Target, a type II toxin-antitoxin system RelE/ParE family toxin from the PVC group: MTRLFLTRRATLDLIEIEDYSTETWGKQTAEAYIGKFETAFGLLRESPDLLRRVPEFSPHLYFYRVGQHWVIACRTDEATFVLTICHGSMDLPSRVAELEPLLMQEVEILASRLRKG

Starting nanobody, numbered sequentially along the chain: QVQLQESGGGLVQAGGSLRLSCAASGRIFFIYEIGWFRQAPGKEREFVATVEWEDGSTVYADFVKGRFTLSRDNAKNMVYLQMNSLKPEDTAVYYCGALLYLSATYKPSDYLYWGQGTQVTVSS

The predicted pose of the binder on its target:
Amino acid sequence: MTRLFLTRRATLDLIEIEDYSTETWGKQTAEAYIGKFETAFGLLRESPDLLRRVPEFSPHLYFYRVGQHWVIACRTDEATFVLTICHGSMDLPSRVAELEPLLMQEVEILASRLRKG
Amino acid sequence: QVQLQESGGGLVQAGGSLRLSCAASGRIFFIYEIGWFRQAPGKEREFVATVEWEDGSTVYADFVKGRFTLSRDNAKNMVYLQMNSLKPEDTAVYYCGALLYLSATYKPSDYLYWGQGTQVTVSS
Repeated sequence: MTRLFLTRRATLDLIEIEDYSTETWGKQTAEAYIGKFETAFGLLRESPDLLRRVPEFSPHLYFYRVGQHWVIACRTDEATFVLTICHGSMDLPSRVAELEPLLMQEVEILASRLRKG
Repeated sequence: QVQLQESGGGLVQAGGSLRLSCAASGRIFFIYEIGWFRQAPGKEREFVATVEWEDGSTVYADFVKGRFTLSRDNAKNMVYLQMNSLKPEDTAVYYCGALLYLSATYKPSDYLYWGQGTQVTVSS
């Protein structure tokens, strides 16, 4: 089982998704929707190969669809890192190009912490 | 969302001991670490100790090393801070905080959910 971690941005994205879903569809629907991410992260820890490259979105990153969102991740020797969670209506190539350099710098720091600890 | 509830604070004489508890509930699947912080009047909230939820790894601030012991009971979703050899400078409100992502720092701004705090007062 591969360890799976969220970055700070990915966690904030998930919180924003829950807040939006609660305001739009109510608490019960939002809780069920967030439950889909819990299930997905459990599956990705057990089977990281469920993550797929989508060259149209990024040549380097991995993707997994959950409901109306894409889970965007990188895989390292130490762990799978969920970098961000984006709505399917976004211009994902542009969004990824904007964020990837900063997110990968963060991952390098986090991976180093995992080797040390 | 995660809910945290501290308990176990109180008044104790210098050299005494207290055991603080933090009960976690809600979306606990997403918790990576539970940490203890403290805040004295007029000061910033400062890191005390943290424990990784799954593997039990602990990190302590230098000022509490050897005096405080952090432990967890994942079956009860509880984290405990055993505080021994208490000093008047340990007087503060103690908070538990939940970290839902891997972080390289132990800053209060990294912790997204907090309990309401429990007062620890150490008299000389």

All structures and changes in binding described here come from computation, not measurement.

## Round 1: Tyr101Ala/Leu102Ser

In the binder's CDR3, Tyr101 packs against target Leu6, Thr7, Arg8 and Thr11 and hydrogen-bonds to Arg8. Its neighbor Leu102 touches target Phe5, Phe81, Leu110 and Leu114, and makes a backbone-to-backbone hydrogen bond with Leu6.

Shrinking both is predicted to weaken binding greatly, so the starting design remains the reference. No reliable complex emerges, probably because so much packing surface is gone.

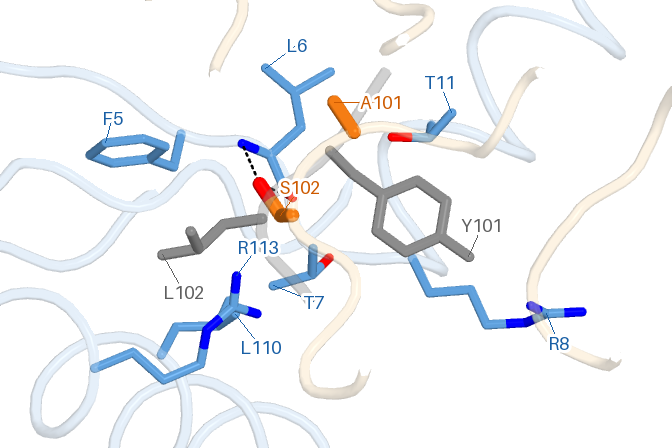
Tyr101Ala/Leu102Ser near target Phe5, Leu6, Arg8 and Leu110, with old side chains gray, new ones orange and target residues blue. Each close-up shows one of several predicted models, with close polar atoms joined by dashes; only those that persist from model to model count as bonds in the text.

## Round 2: Ser109Asn

Binder Ser109, in CDR3, has no lasting contact with the target. Predicted binding is essentially unchanged, and the substitution is not kept. Asparagine only grazes target Arg8, apparently too peripheral to matter.

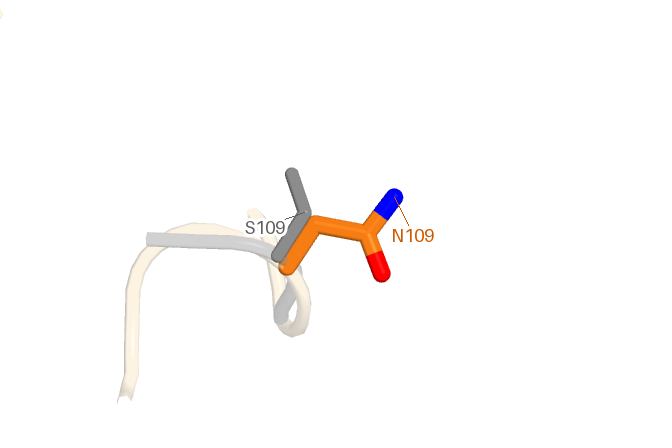
Ser109Asn, with no target residue close enough to draw.

## Round 3: Leu102Tyr/Leu112Asn

Binder Leu102 occupies the hydrophobic patch around target Phe5 and Phe81, while Leu112, also in CDR3, brushes target Thr11, Leu12 and Ile15.

The pair is predicted to weaken binding sharply and is dropped. The binder finds no dependable placement. Tyrosine may fit poorly where leucine sat, though Leu112Asn could contribute.

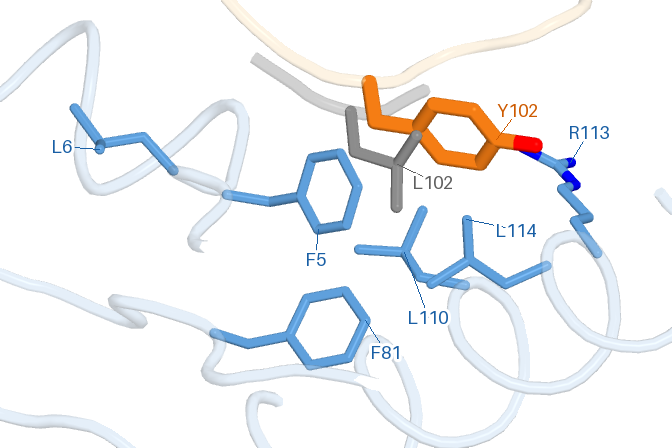
Leu102Tyr among target Phe5, Phe81, Leu110 and Leu114.

## Round 4: Tyr101Trp/Leu102Glu

Binder Tyr101 lies along target residues 6 to 8 and Thr11, with Leu102 on the adjoining nonpolar patch.

A large predicted loss of binding leaves the reference in place. The modelled arrangement is again uncertain. Burying a carboxylate among hydrophobic side chains is costly, making glutamate a plausible culprit, although it is not tested alone.

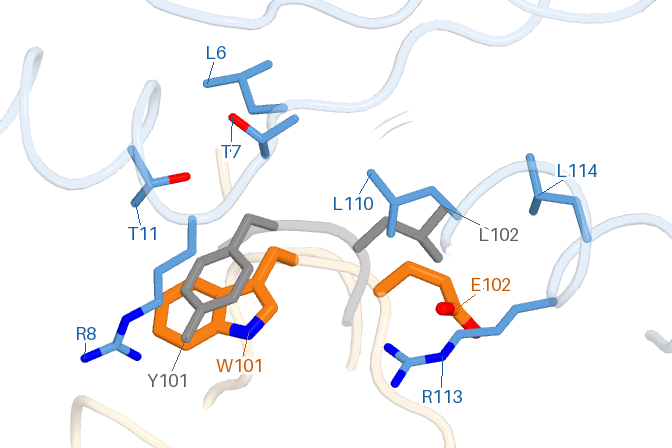
Tyr101Trp/Leu102Glu near target Leu6, Arg8, Leu110 and Leu114.

## Round 5: Tyr32Asn/Glu52Asp

Binder Tyr32, in CDR1, rests on target Phe5, and Glu52, in CDR2, forms a salt bridge with target Arg3.

Together the substitutions are predicted to strengthen binding greatly, and this design becomes the reference. Asn32 and Asp52 preserve both contacts, and binder Glu54 now packs against Arg3. Shorter side chains may let the loops settle more comfortably, but neither substitution can be credited separately.

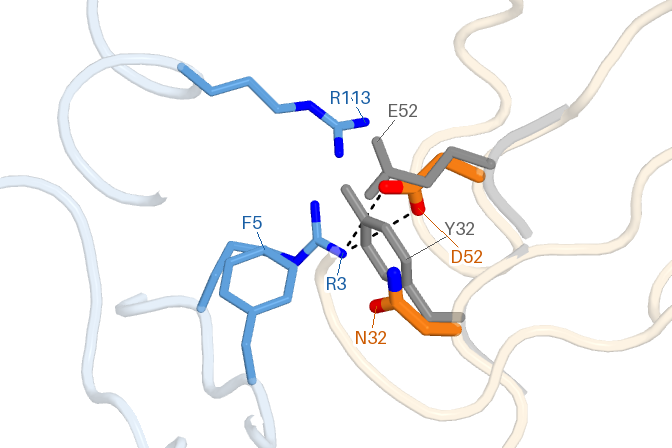
Tyr32Asn/Glu52Asp with target Arg3, Phe5 and Arg113.

## Round 6: Phe29Ser/Tyr111Phe

In CDR1, binder Phe29 leans on Glu38 and Phe41 of a target helix. Tyr111, in CDR3, makes no steady contact.

This pair is predicted to strengthen binding and joins the reference. Ser29 hydrogen-bonds to Glu38 while still packing against it, and binder Arg27 gains a salt bridge to the same glutamate. Polar partners probably suit that carboxylate better than an aromatic ring does. Phe111 stays off the target, although an indirect contribution is possible.

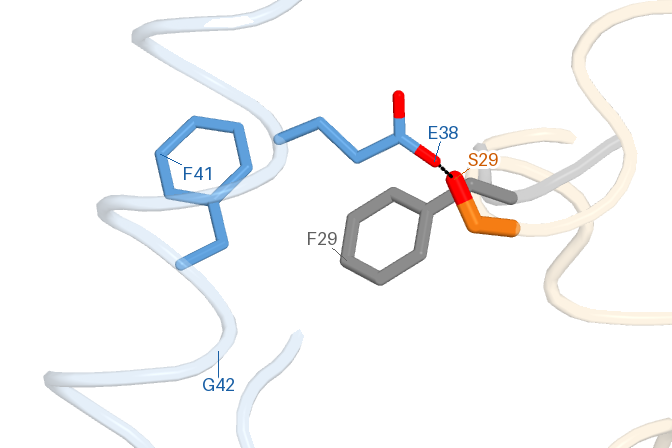
Phe29Ser beside target Glu38, Phe41 and Gly42.

## Round 7: Tyr101Asp

The ring of binder Tyr101 covers target Leu6, Thr7, Arg8 and Thr11. Replacing it with aspartate is predicted to weaken binding severely, so tyrosine stays.

Asp101 gains a salt bridge to Arg8 and a hydrogen bond to Thr11, and binder Asp110 and Leu112 also reach Arg8. However, three binder-target contacts vanish: Phe30 with Leu14, Glu33 with Arg113, and Leu100's backbone hydrogen bond with Thr11. Charge pairing apparently cannot replace the ring's broad packing.

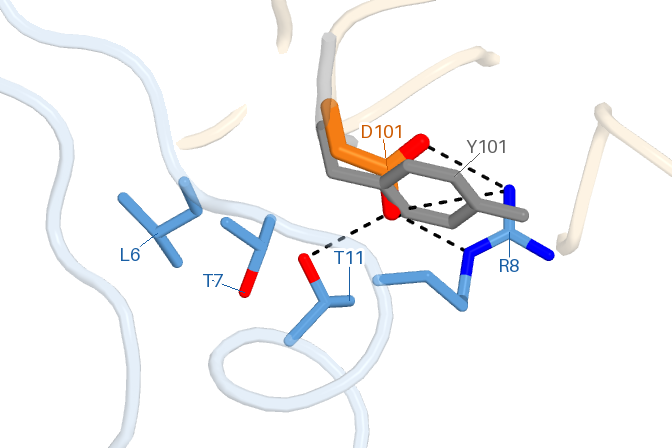
Tyr101Asp with target Leu6, Thr7, Arg8 and Thr11.

## Round 8: Arg27Glu/Asp55Glu

Binder Arg27, in CDR1, forms salt bridges with target Glu18 and Glu38, hydrogen-bonds to the Glu31 backbone and packs against Ile34. Asp55, in CDR2, pairs with target Arg3.

Binding is predicted to weaken greatly, and neither substitution is kept. Glu55 retains the Arg3 salt bridge, whereas Glu27 loses the arginine's contacts and sits near the like-charged Glu18. Charge reversal on this acidic surface is the likelier cause.

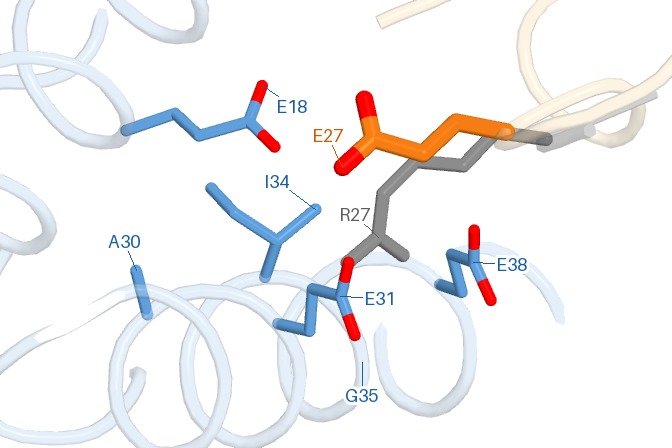
Arg27Glu near target Glu18, Glu31, Ile34 and Glu38.

## Round 9: Ser29Arg/Tyr106Glu

Binder Ser29 hydrogen-bonds to target Glu38, and Tyr106, in CDR3, to target Arg113. The combination is predicted to weaken binding and is set aside.

Both hydrogen bonds become salt bridges with the same partners, so the contacts do not readily explain the loss. The cost of desolvating and immobilizing charged side chains may outweigh their attraction.

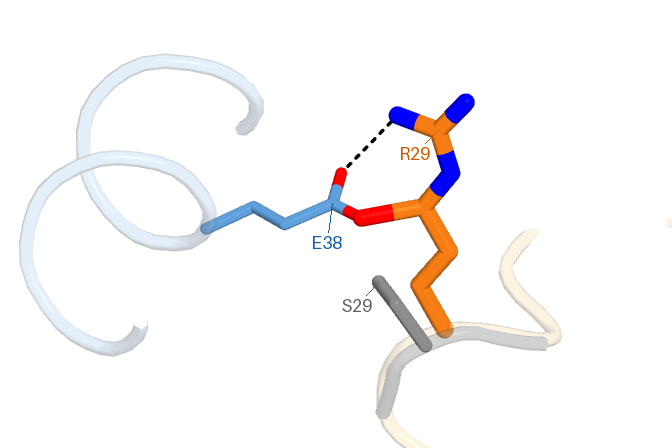
Ser29Arg beside target Glu38.

## Round 10: Asp55Tyr/Leu112Lys

Binder Asp55 pairs with target Arg3, while Leu112 lightly touches target Thr11 and Ile15. Predicted binding weakens, and the reference stands.

Tyr55 packs against target Arg3 and Phe5 and hydrogen-bonds to the Leu4 backbone, and Lys112 rests on Ile15. Yet binder Asp52 and Glu54 lose contacts with Arg3, and Asn32 leaves Phe5. The bulky ring may disrupt the acidic cluster around Arg3.

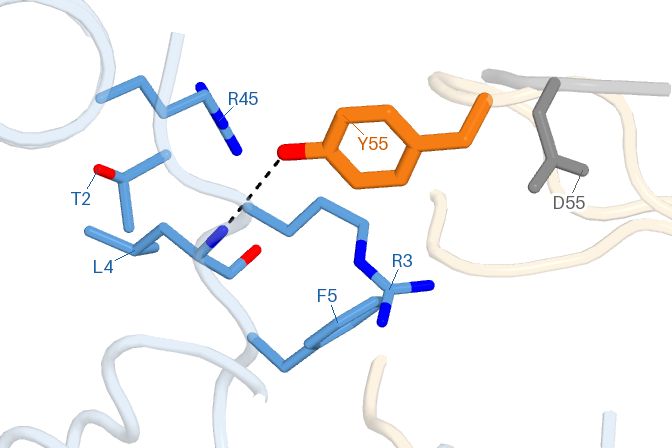
Asp55Tyr near target Arg3, Leu4, Phe5 and Arg45.

## Round 11: Phe30Tyr/Leu100Phe

Binder Phe30, in CDR1, packs against target Leu14, Ile34, Glu38 and Phe41. Leu100, in CDR3, touches target Thr11 and hydrogen-bonds to it through the backbone.

Enlarging both is predicted to weaken binding substantially, and the pair is discarded. Tyr30 loses Phe41, Phe100 loses the hydrogen bond, and binder Leu102 gives up both target Phe81 and its backbone bond to Leu6. Extra bulk seems to displace the central contacts, despite new ones with target Arg8 and Arg113.

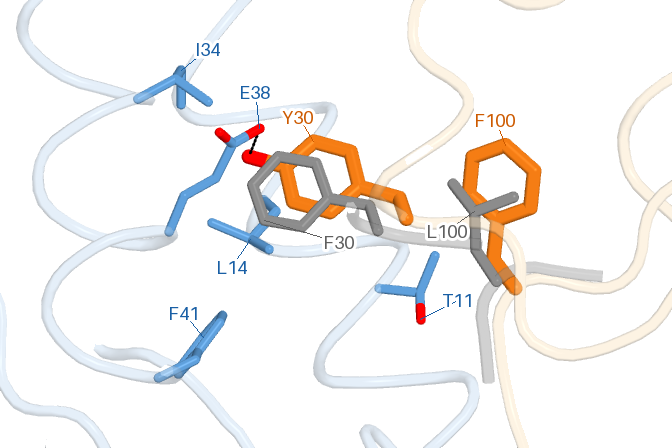
Phe30Tyr/Leu100Phe with target Thr11, Leu14, Ile34, Glu38 and Phe41.

## Round 12: Asn32Ser/Phe111Tyr

Binder Asn32 lies against target Phe5, and Phe111 has no persistent contact. These substitutions are predicted to weaken binding and are not carried forward.

Ser32 scarcely reaches Phe5, and the restored Tyr111 remains off the target. Serine may be too short here, though position 111 could matter indirectly.

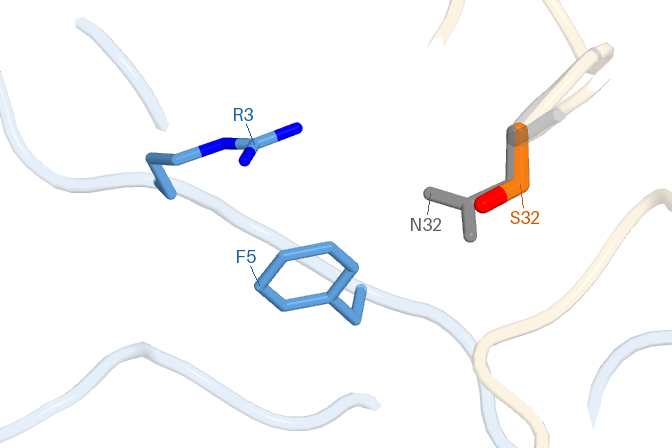
Asn32Ser near target Arg3 and Phe5.

## Round 13: Tyr101Trp

Binder Tyr101, spanning target Leu6, Thr7, Arg8 and Thr11, now becomes tryptophan with Leu102 intact. Binding is predicted to weaken, so the reference keeps tyrosine.

Trp101 retains the other partners but loses Leu6, and binder Leu100 loses its backbone bond to Thr11. The larger ring probably fits imperfectly. The loss is milder than in round 4, supporting the suspicion that Leu102Glu did harm there.

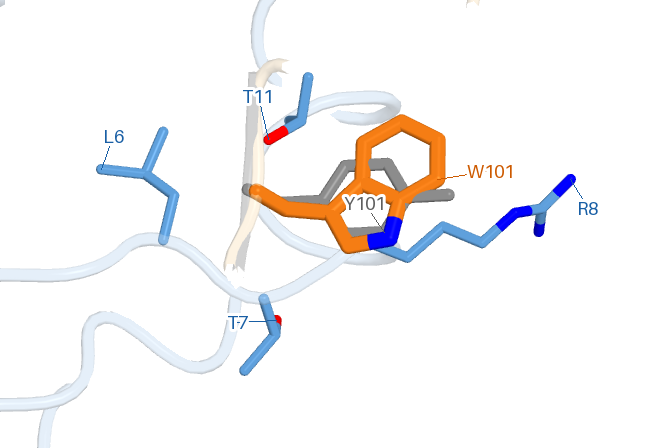
Tyr101Trp with target Leu6, Thr7, Arg8 and Thr11.

## Round 14: Tyr113Arg

Binder Tyr113, at the end of CDR3, only skims target Ile15. Arginine here is predicted to strengthen binding and enters the reference.

It too makes only slight contact with Ile15. Binder Tyr101 regains its hydrogen bond to target Arg8, but that also happens in rounds 8 and 11, so the contacts leave the gain largely unexplained.

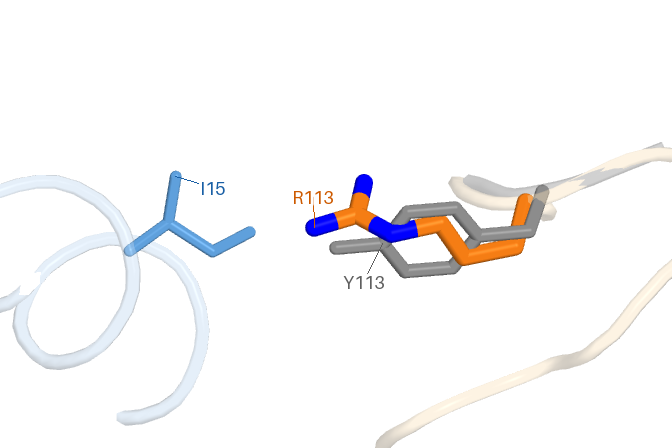
Tyr113Arg beside target Ile15.

## Round 15: Tyr101Leu/Leu102Trp

Binder Tyr101 packs and hydrogen-bonds at target Arg8, while Leu102 contacts target Phe5, Phe81, Leu110 and Leu114.

Predicted binding falls steeply, and the reference is unchanged. No trustworthy complex is obtained. Both replacements are hydrophobic, suggesting that these sites also demand a particular shape.

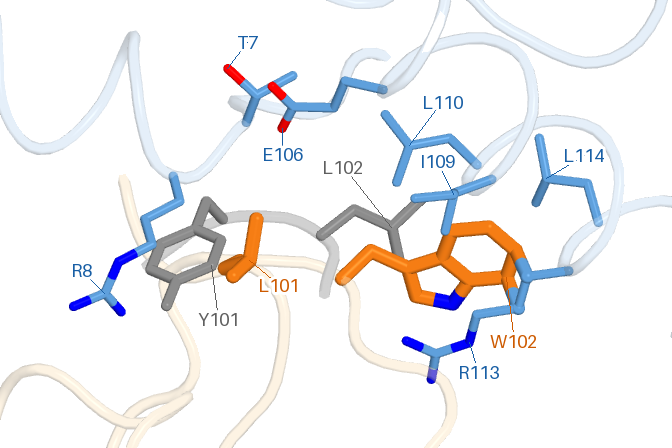
Tyr101Leu/Leu102Trp near target Thr7, Arg8, Leu110 and Leu114.

## Round 16: Leu100Asp/Tyr101Arg

The backbone of binder Leu100 hydrogen-bonds to target Thr11, next to Tyr101 on target Arg8.

Charging both positions is predicted to weaken binding greatly, and the pair is rejected. The binder's position becomes uncertain. Arg101 would sit beside the like-charged Arg8, and Asp100 may be costly to bury.

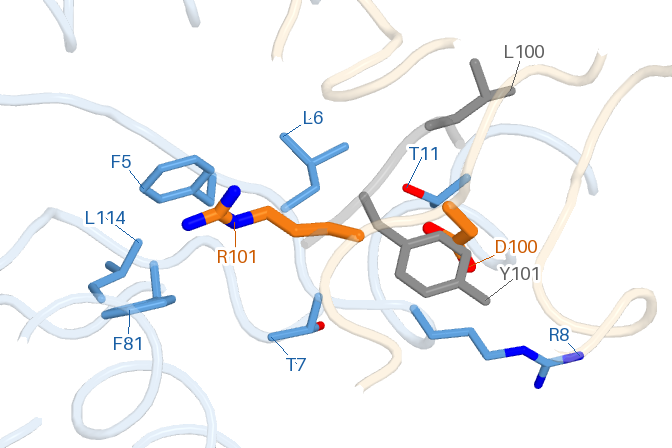
Leu100Asp/Tyr101Arg laid onto the reference pose, near target Leu6, Thr7, Arg8 and Thr11.

## The resulting design and the target's preferences

The best design, from round 14, carries Phe29Ser/Tyr32Asn/Glu52Asp/Tyr111Phe/Tyr113Arg. Its interface is confidently modelled, and it is predicted to bind far more strongly than the starting nanobody.

Final sequence: QVQLQESGGGLVQAGGSLRLSCAASGRISFINEIGWFRQAPGKEREFVATVDWEDGSTVYADFVKGRFTLSRDNAKNMVYLQMNSLKPEDTAVYYCGALLYLSATYKPSDFLRWGQGTQVTVSS

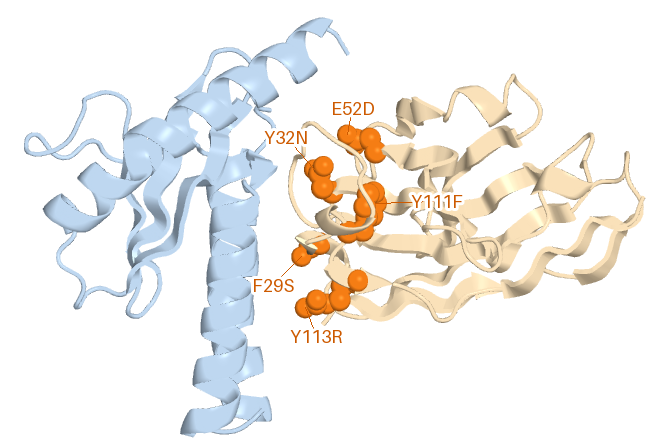
The final complex, with the target pale blue, the binder pale orange and side chains that differ from the start as orange spheres.

The predictions favor a CDR3 core of Tyr101 against target Arg8 and Leu102 in the Phe5, Phe81, Leu110 and Leu114 patch, with backbone hydrogen bonds from binder positions 100 and 102 to target Thr11 and Leu6. Every design altering 101 or 102 fares worse, although 102 is never changed alone.

Around this core, the favored designs place Arg27 and a small polar Ser29 at target Glu38, Phe30 against target Ile34 and Phe41, and Asn32 on target Phe5. Acidic binder residues 52, 54 and 55 surround target Arg3, while Glu33, Ser103 and Tyr106 engage target Arg113. At the binder's own position 113, arginine is preferred to tyrosine.

The predictions argue against acid at binder position 27, charge in the CDR3 core, and extra bulk at 55 or at 30 and 100 together. They also caution against trading well-fitted packing or hydrogen bonds for salt bridges simply because an opposite charge lies nearby.